User: The target is a bacterial DUF86 domain-containing protein: MKSDREFLRHIIDEIQFVMRETRGLTFDAFMKDEKLKRACTRSLEIIGEASKNLSAGLKKRHKDVQWKKLAGMRDKIIHFYFGVNWDIVWDVIEKRLPDLKDKVEKILQEEDGLKQGIARP

The starting binder is a nanobody: QVQLVESGGGLVQAGGSLRLSCAASGSISDYFGMGWYRQAPGKQRELVAAIFSSGRLKYADSVKGRFTLSRDNAKNTVYLQMNSLKPEDTAVYYCNVLDDDDYWGQGTQVTVSS

Predicted complex (target, then binder):
């Protein structure tokens, strides 16, 4: 129980970081910022690792999230050819993270008692 | 799991055109995207063109301006229009999803004669 809430919060925190740091950027601007590319890649790895640690029961209750894709994201980023790995990273940031954030926030609320356990930063 | 079937290869003279098709039996919107790859004898498989789930397109430098990737959502099919073909485009062409490479079909042979 504490582990699921902690990992869900970690996922939200990393998404918020990435969305804040990339707000208003173009893909061209992203490609020119080597520190940001590394930071966003690290955040995606953390999201993937946190999703690995979520309980099987939670994942079964919330099948609208592609948990296997999240869990394997680090390996997919590493195994892509250089020609497309940053395009996939950017596509995830731009099109998938906002939806994932909304879904994970809803999961925290639906797991009952998560509001009582959520620490405000 | 999506199943993918390539078609449209053949023999063509340099400067000619071919249109490859990749028909999917499941939803492709659940993947990061679709790609066409090619492998010439003795060479590594390389990405030729990709369409990401957002609709954004990317092409290998060697095919930019000559190849066009498109998607027909009603037919659940991705097309690769290959124009101004060169002998160096000769290869077996494969389609696959970008986020999973566990399965590769037989591909479709494209042969460009000079």
């Amino acid at each position: 129980m504490k582990s699921d809430r902690e990992f869900l919060r970690h996922i939200i925190d990393e998404i918020q970081f990435v969305m804040r740091e990339t707000r208003g950027l173009t893909f061209d601007a992203f490609m020119k910022d080597e520190k940001l590319k590394r930071a966003c890649t690290r955040s995606l790895e953390i999201i993937g690792e946190a999703s690995k640690n979520l309980s099987a029961g939670l994942k079964k209750r919330h099948k609208d999230v592609q948990w296997k894709k999240l869990a394997g994201m680090r390996d997919k980023i590493i195994h892509f050819y250089f020609g497309v790995n940053w395009d996939i990273v950017w596509d995830v940031i731009e099109k998938r993270l906002p939806d994932l954030k909304d879904k994970v926030e809803k999961i925290l609320q639906e797991e009952d008692g998560l509001k009582q356990g959520i620490a405000r930063p | 799991q999506v199943q993918l079937v390539e078609s449209g290869g053949g023999l063509v003279q340099a400067g000619g055109s071919l249109r490859l098709s990749c028909a999917a039996s499941g939803s492709i919107s659940d993947y990061f995207g679709m790609g066409w790859y090619r492998q010439a004898p003795g060479k590594q498989r390389e990405l030729v063109a990709a369409i990401f789930s957002s609709g954004r397109l990317k092409y290998a430098d060697s095919v930019k301006g000559r190849f066009t990737l498109s998607r027909d959502n009603a037919k659940n099919t991705v097309y690769l229009q290959m124009n101004s073909l060169k002998p160096e485009d000769t290869a077996v062409y494969y389609c696959n999803v970008l986020d999973d490479d566990d399965y590769w079909g037989q591909g479709t042979q494209v042969t460009v004669s000079s």

Where do they meet?

Advisor: The site spans the target's helical residues, including Lys69, Asp87, Ile88, Asp91, Lys95 and Arg96, and its loop from Phe80 to Val84. Numbering is sequential along each chain, not an antibody scheme. All structures, and all verdicts on whether binding rises, falls or holds, are computed rather than measured.

User: What happens with Gly33 to Ala, Ser54 to Thr and Leu98 to Lys in the nanobody?

Advisor: This design is predicted to bind better and becomes the incumbent, the basis for the next step. Ala33 in CDR1 packs against target Ile88, where glycine had no steady contact. Thr54 in CDR2 keeps serine's hydrogen bond to target Asp91 and adds packing there. Lys98 in CDR3 reaches beyond target Ile88 to Tyr81 and Val84. Closer packing may explain the gain, but no single replacement can be credited.

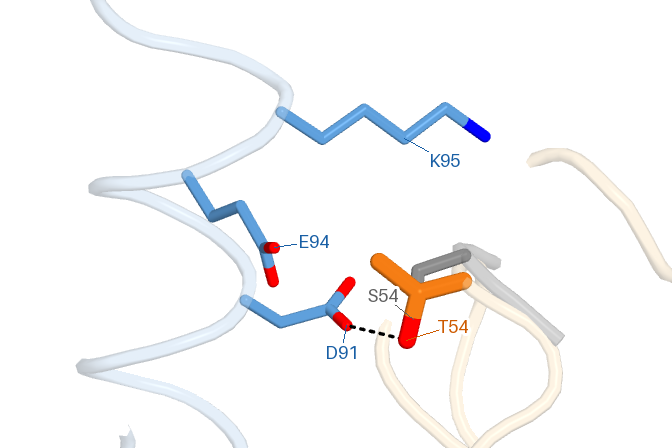
Ser54 to Thr beside target Asp91, Glu94 and Lys95, with the old side chain gray, the new one orange and target residues blue. Only one of the repeated predictions is pictured each time, with dashes for its possible hydrogen bonds; some don't hold up in repeat predictions, and the text doesn't count them.

User: And Asp30 to Trp, in CDR1?

Advisor: It is predicted to bind worse, so Asp30 stays. Tryptophan packs against target Gln66, Lys69 and Arg96 but gives up the backbone hydrogen bonds to the latter two. The nanobody's Phe32 and Ala33 also lose packing, suggesting that the bulky ring disturbs the loop.

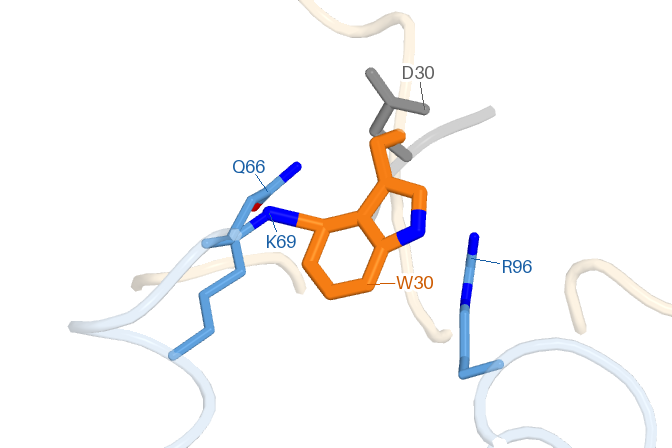
Asp30 to Trp beside target Gln66, Lys69 and Arg96.

User: What about Arg56 to Tyr, in CDR2?

Advisor: Predicted binding is far worse, and the incumbent stands. Arginine forms a salt bridge with target Asp87 and hydrogen-bonds to its backbone. The variant cannot be placed reliably, plausibly because neutral tyrosine cannot supply that charge pairing.

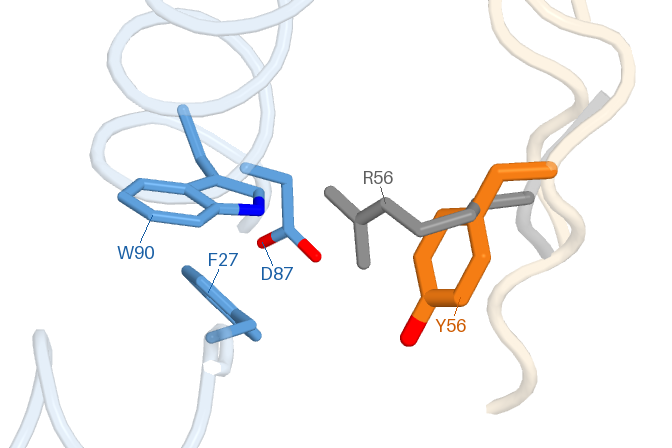
Arg56 to Tyr beside target Phe27, Asp87 and Trp90.

User: How does Asp102 to Glu fare, in CDR3?

Advisor: The variant is predicted to bind better and takes over as incumbent. Aspartate had no steady contact, whereas glutamate packs against target Phe80 and Tyr81 and hydrogen-bonds to the Tyr81 backbone. One extra methylene seems to bring the loop within reach.

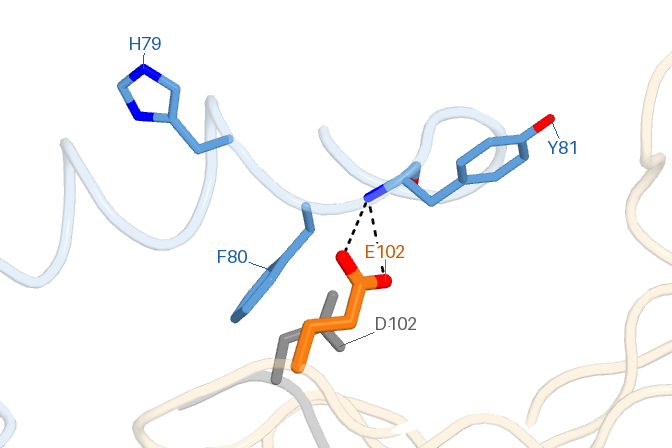
Asp102 to Glu beside target His79, Phe80 and Tyr81.

User: Suppose we combine Asp30 to Glu, Tyr31 to Thr and Arg56 to Val?

Advisor: Together they are predicted to bind far worse and are dropped. In the incumbent, Asp30 pairs with target Arg96, Tyr31 makes a backbone hydrogen bond to it, and Arg56 pairs with target Asp87 and Asp91. No dependable pose emerges. Losing Arg56 again may suffice, though the CDR1 replacements could contribute.

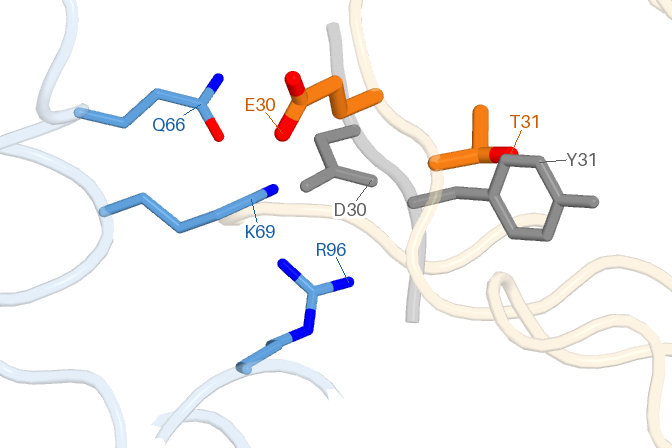
Asp30 to Glu and Tyr31 to Thr, laid onto the incumbent's pose, beside target Gln66, Lys69 and Arg96.

User: What does Asp99 to Glu do, in CDR3?

Advisor: Predicted binding is about the same, so Asp99 remains. Its salt bridge to target Lys69 disappears, and glutamate only grazes target Phe80. That bridge appears dispensable.

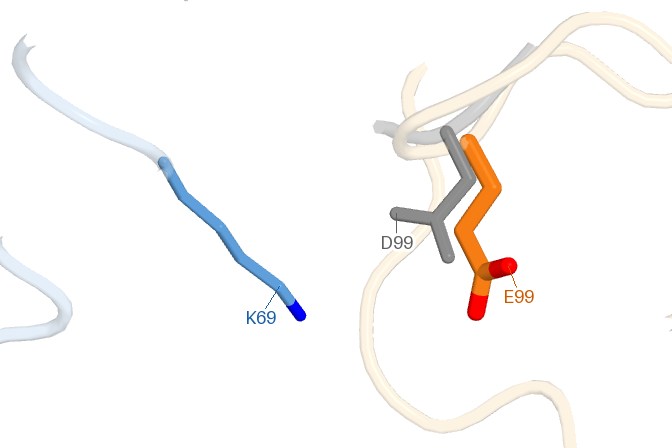
Asp99 to Glu beside target Lys69.

User: And Glu102 to Val?

Advisor: This is predicted to bind far worse, and Glu102 is kept. Valine still touches target Phe80 but loses the packing and hydrogen bond with Tyr81. Framework residues Tyr37, Gln44 and Arg45 also lose contacts with the target loop, so glutamate probably helps seat that whole face.

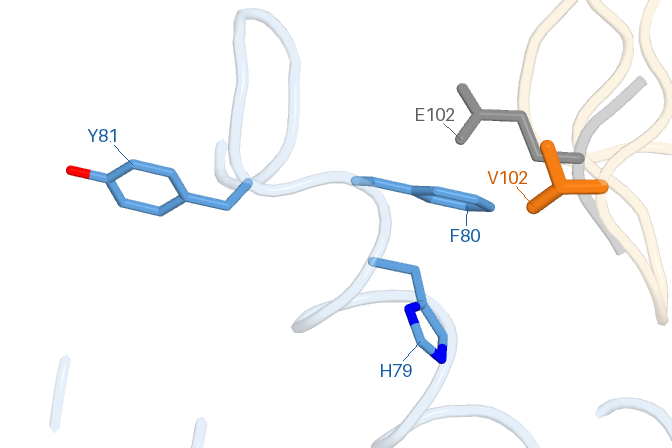
Glu102 to Val beside target His79, Phe80 and Tyr81.

User: How about Ala50 to Phe, Lys58 to Arg and Glu102 to Phe?

Advisor: The combination is set aside, as it is predicted to bind far worse. In CDR2, Ala50 brushed target Val84, while Phe50 finds no steady partner. Arg58 retains lysine's hydrogen bond to the target's Gly83 backbone and its salt bridge to Asp87, but not the packing there. Phe102 lies against target Phe80 and Phe82 without the Tyr81 hydrogen bond. That loss echoes valine's, although this step cannot apportion blame.

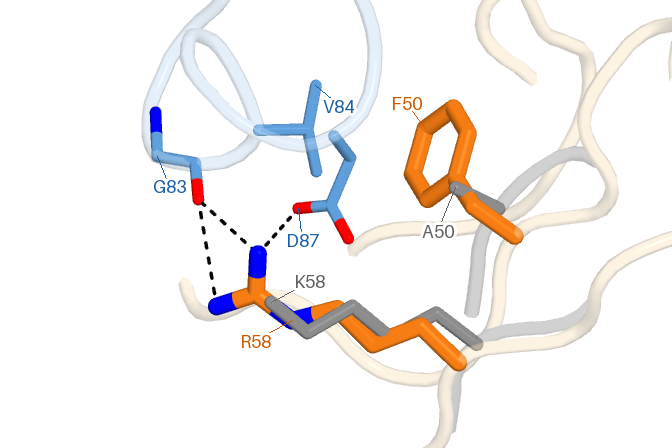
Lys58 to Arg and Ala50 to Phe beside target Gly83, Val84 and Asp87.

User: What follows from Phe32 to Val, in CDR1?

Advisor: The design is predicted to bind far worse, so Phe32 stays. Its ring lies against target Lys69, Met73, Phe80, Ile88, Val92 and Arg96, while valine reaches only Ile88. This largely hydrophobic patch apparently needs a large side chain to cover it.

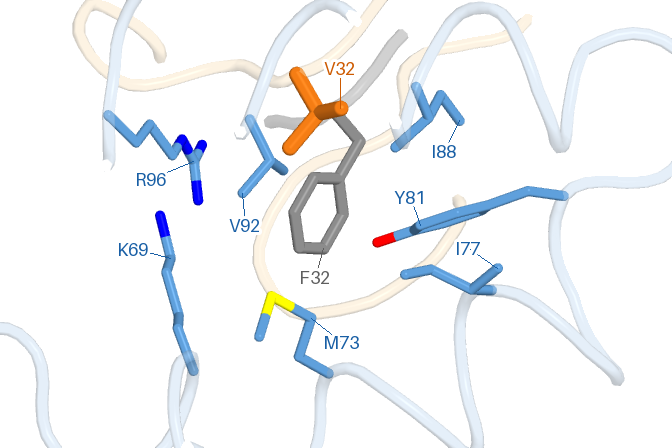
Phe32 to Val beside target Lys69, Met73, Ile77, Tyr81, Ile88, Val92 and Arg96.

User: And Asp99 to Asn?

Advisor: Binding is predicted to be essentially unchanged, and the incumbent holds. Asparagine gives up the salt bridge to target Lys69 and only skims Phe80. As with glutamate, the loss costs little, so the charge seems optional.

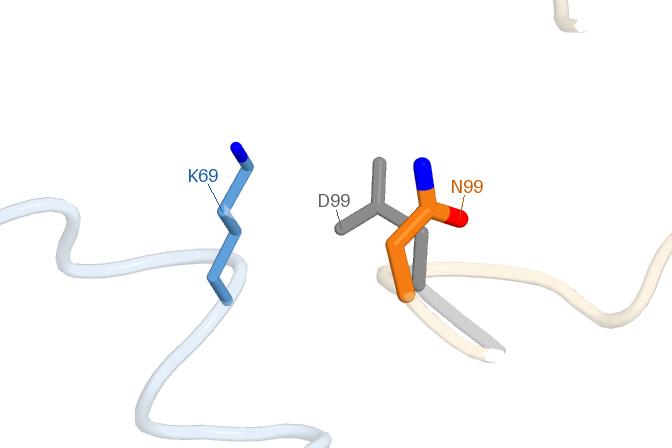
Asp99 to Asn beside target Lys69.

User: What about Tyr31 to Ile?

Advisor: It is predicted to bind about equally well and is not adopted. Both residues hydrogen-bond to target Arg96 through the backbone, which likely explains why the ring can go.

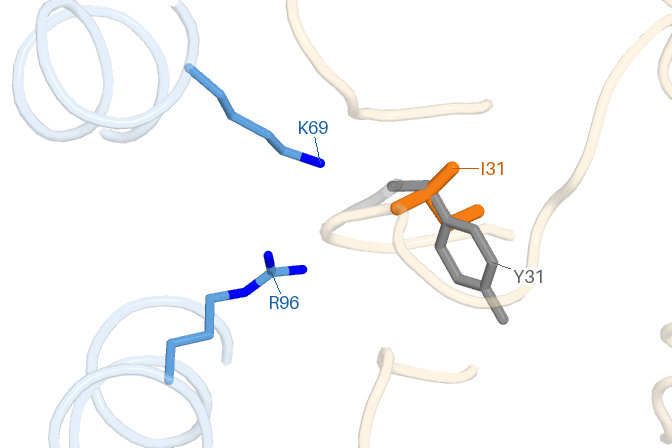
Tyr31 to Ile beside target Lys69 and Arg96.

User: What of Ser29 to Ala, Tyr31 to Val and Asp101 to Gly?

Advisor: The trio is predicted to bind better and becomes the incumbent. Ala29 loses serine's faint contact with target Gln66 and Lys69. Val31 only brushes target Lys69 and Arg96, and neighboring Asp30 now makes the backbone hydrogen bond to Arg96. Gly101 in CDR3, like aspartate, scarcely meets target Phe80. These contacts do not clearly explain the gain or single out a replacement.

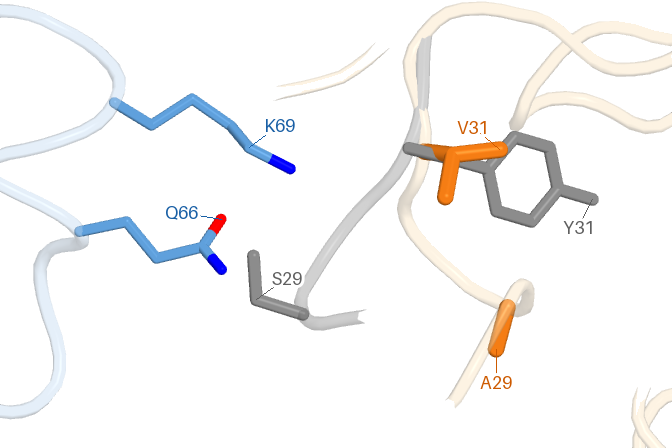
Tyr31 to Val and Ser29 to Ala beside target Gln66 and Lys69.

User: How do Val31 to Thr, Phe52 to Trp and Thr54 to Val perform?

Advisor: They are predicted to bind far worse and are discarded. Val31 has little contact, but Phe52 in CDR2 packs against target Val84, Asp87, Ile88 and Asp91, and Thr54 hydrogen-bonds to Asp91. The variant has no trustworthy pose. Crowding by tryptophan or loss of the Thr54 hydroxyl could be responsible, though neither is tested alone.

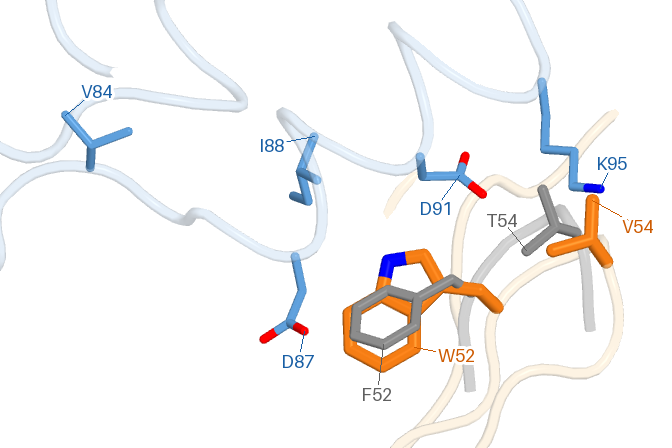
Phe52 to Trp and Thr54 to Val beside target Val84, Asp87, Ile88, Asp91 and Lys95.

User: And Arg56 to Pro, Lys98 to Leu and Glu102 to Tyr?

Advisor: Predicted binding is far worse, with no reliable placement, so the incumbent remains. The replacements remove Arg56's pairing with target Asp87, Glu102's side-chain partner for the Tyr81 backbone, and the lysine that lies along target Phe80, Val84 and Ile88. Leucine was tolerated in the starting design, making the other two likelier causes.

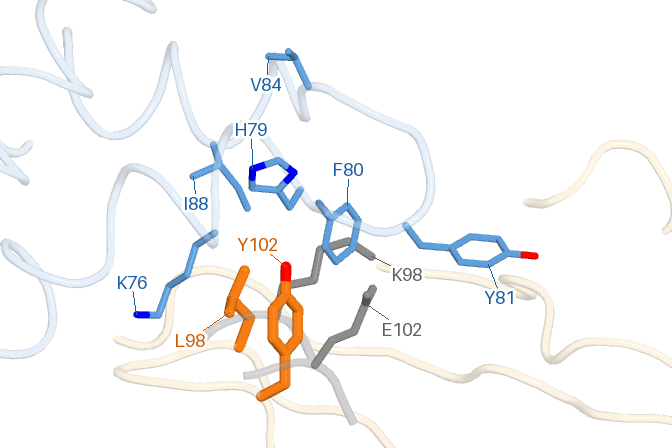
Glu102 to Tyr and Lys98 to Leu beside target Lys76, His79, Phe80, Tyr81, Val84 and Ile88.

User: What happens with Ser53 to Thr, Thr54 to Asp and Asp99 to Tyr?

Advisor: This set is predicted to bind far worse and is not kept. Ser53 and Thr54 both hydrogen-bond to target Asp91, and Asp99 pairs with target Lys69. With the new pose uncertain, repulsion between Asp54 and target Asp91 is only a plausible cause, and the other replacements may also hurt.

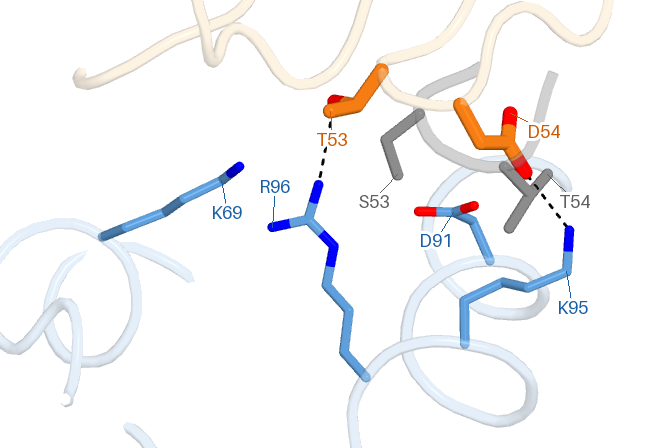
Thr54 to Asp and Ser53 to Thr beside target Lys69, Asp91, Lys95 and Arg96.

User: And Glu102 to Arg?

Advisor: Arginine is predicted to bind far worse, leaving Glu102 in place. It touches target Phe80 but hydrogen-bonds to the backbone of His79 instead of Tyr81, and framework Tyr37 and Gln44 lose contacts with the target loop. Length alone seems insufficient without a hydrogen-bond acceptor in the right spot.

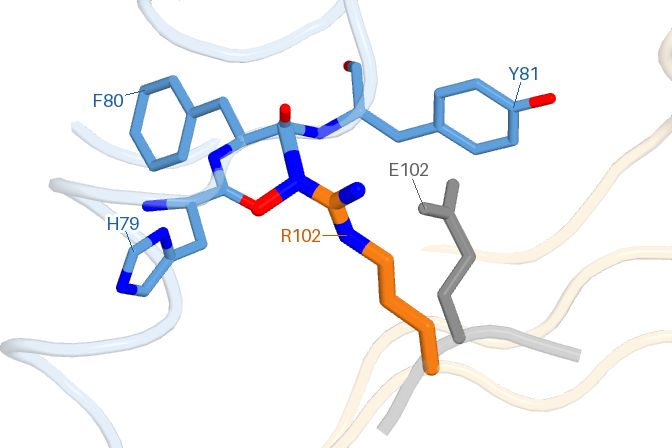
Glu102 to Arg beside target His79, Phe80 and Tyr81.

User: Which design comes out best overall?

Advisor: The incumbent carrying Ala29, Val31, Ala33, Thr54, Lys98, Gly101 and Glu102 has a confidently modelled interface and is predicted to bind far better than the start: QVQLVESGGGLVQAGGSLRLSCAASGSIADVFAMGWYRQAPGKQRELVAAIFSTGRLKYADSVKGRFTLSRDNAKNTVYLQMNSLKPEDTAVYYCNVKDDGEYWGQGTQVTVSS

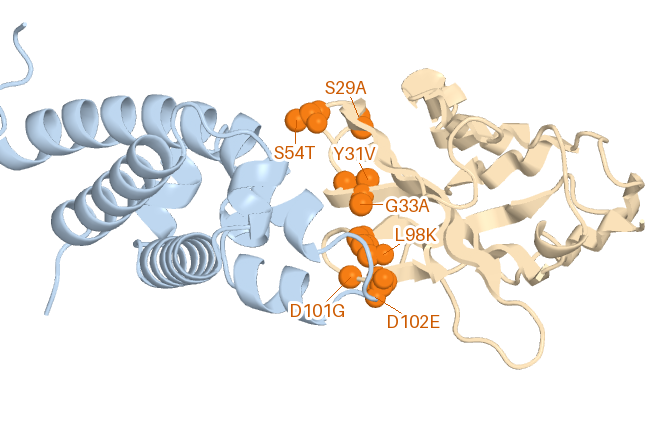
The whole final complex, with the target pale blue, the binder pale orange and side chains that differ from the start as orange spheres.

User: So what does this target want from a binder?

Advisor: The predictions favor a large aromatic at binder position 32 over target Met73, Ile88 and Val92, with Asp30 beside target Lys69 and Arg96. They favor Glu102 reaching the target's Tyr81 backbone, with the framework resting on the same loop. Target Asp87 suits positive partners, especially Arg56. Less certainly, because they change only in groups, Phe52, Ala33 and Lys98 suit the surface around target Ile88, and small hydroxyl side chains at 53 and 54 suit target Asp91.

Binder positions 31 and 99 tolerate some variation. The predictions argue against shrinking Phe32, putting tryptophan at 30, removing Arg56, making position 102 shorter, hydrophobic or positive, and probably placing an acid next to target Asp91.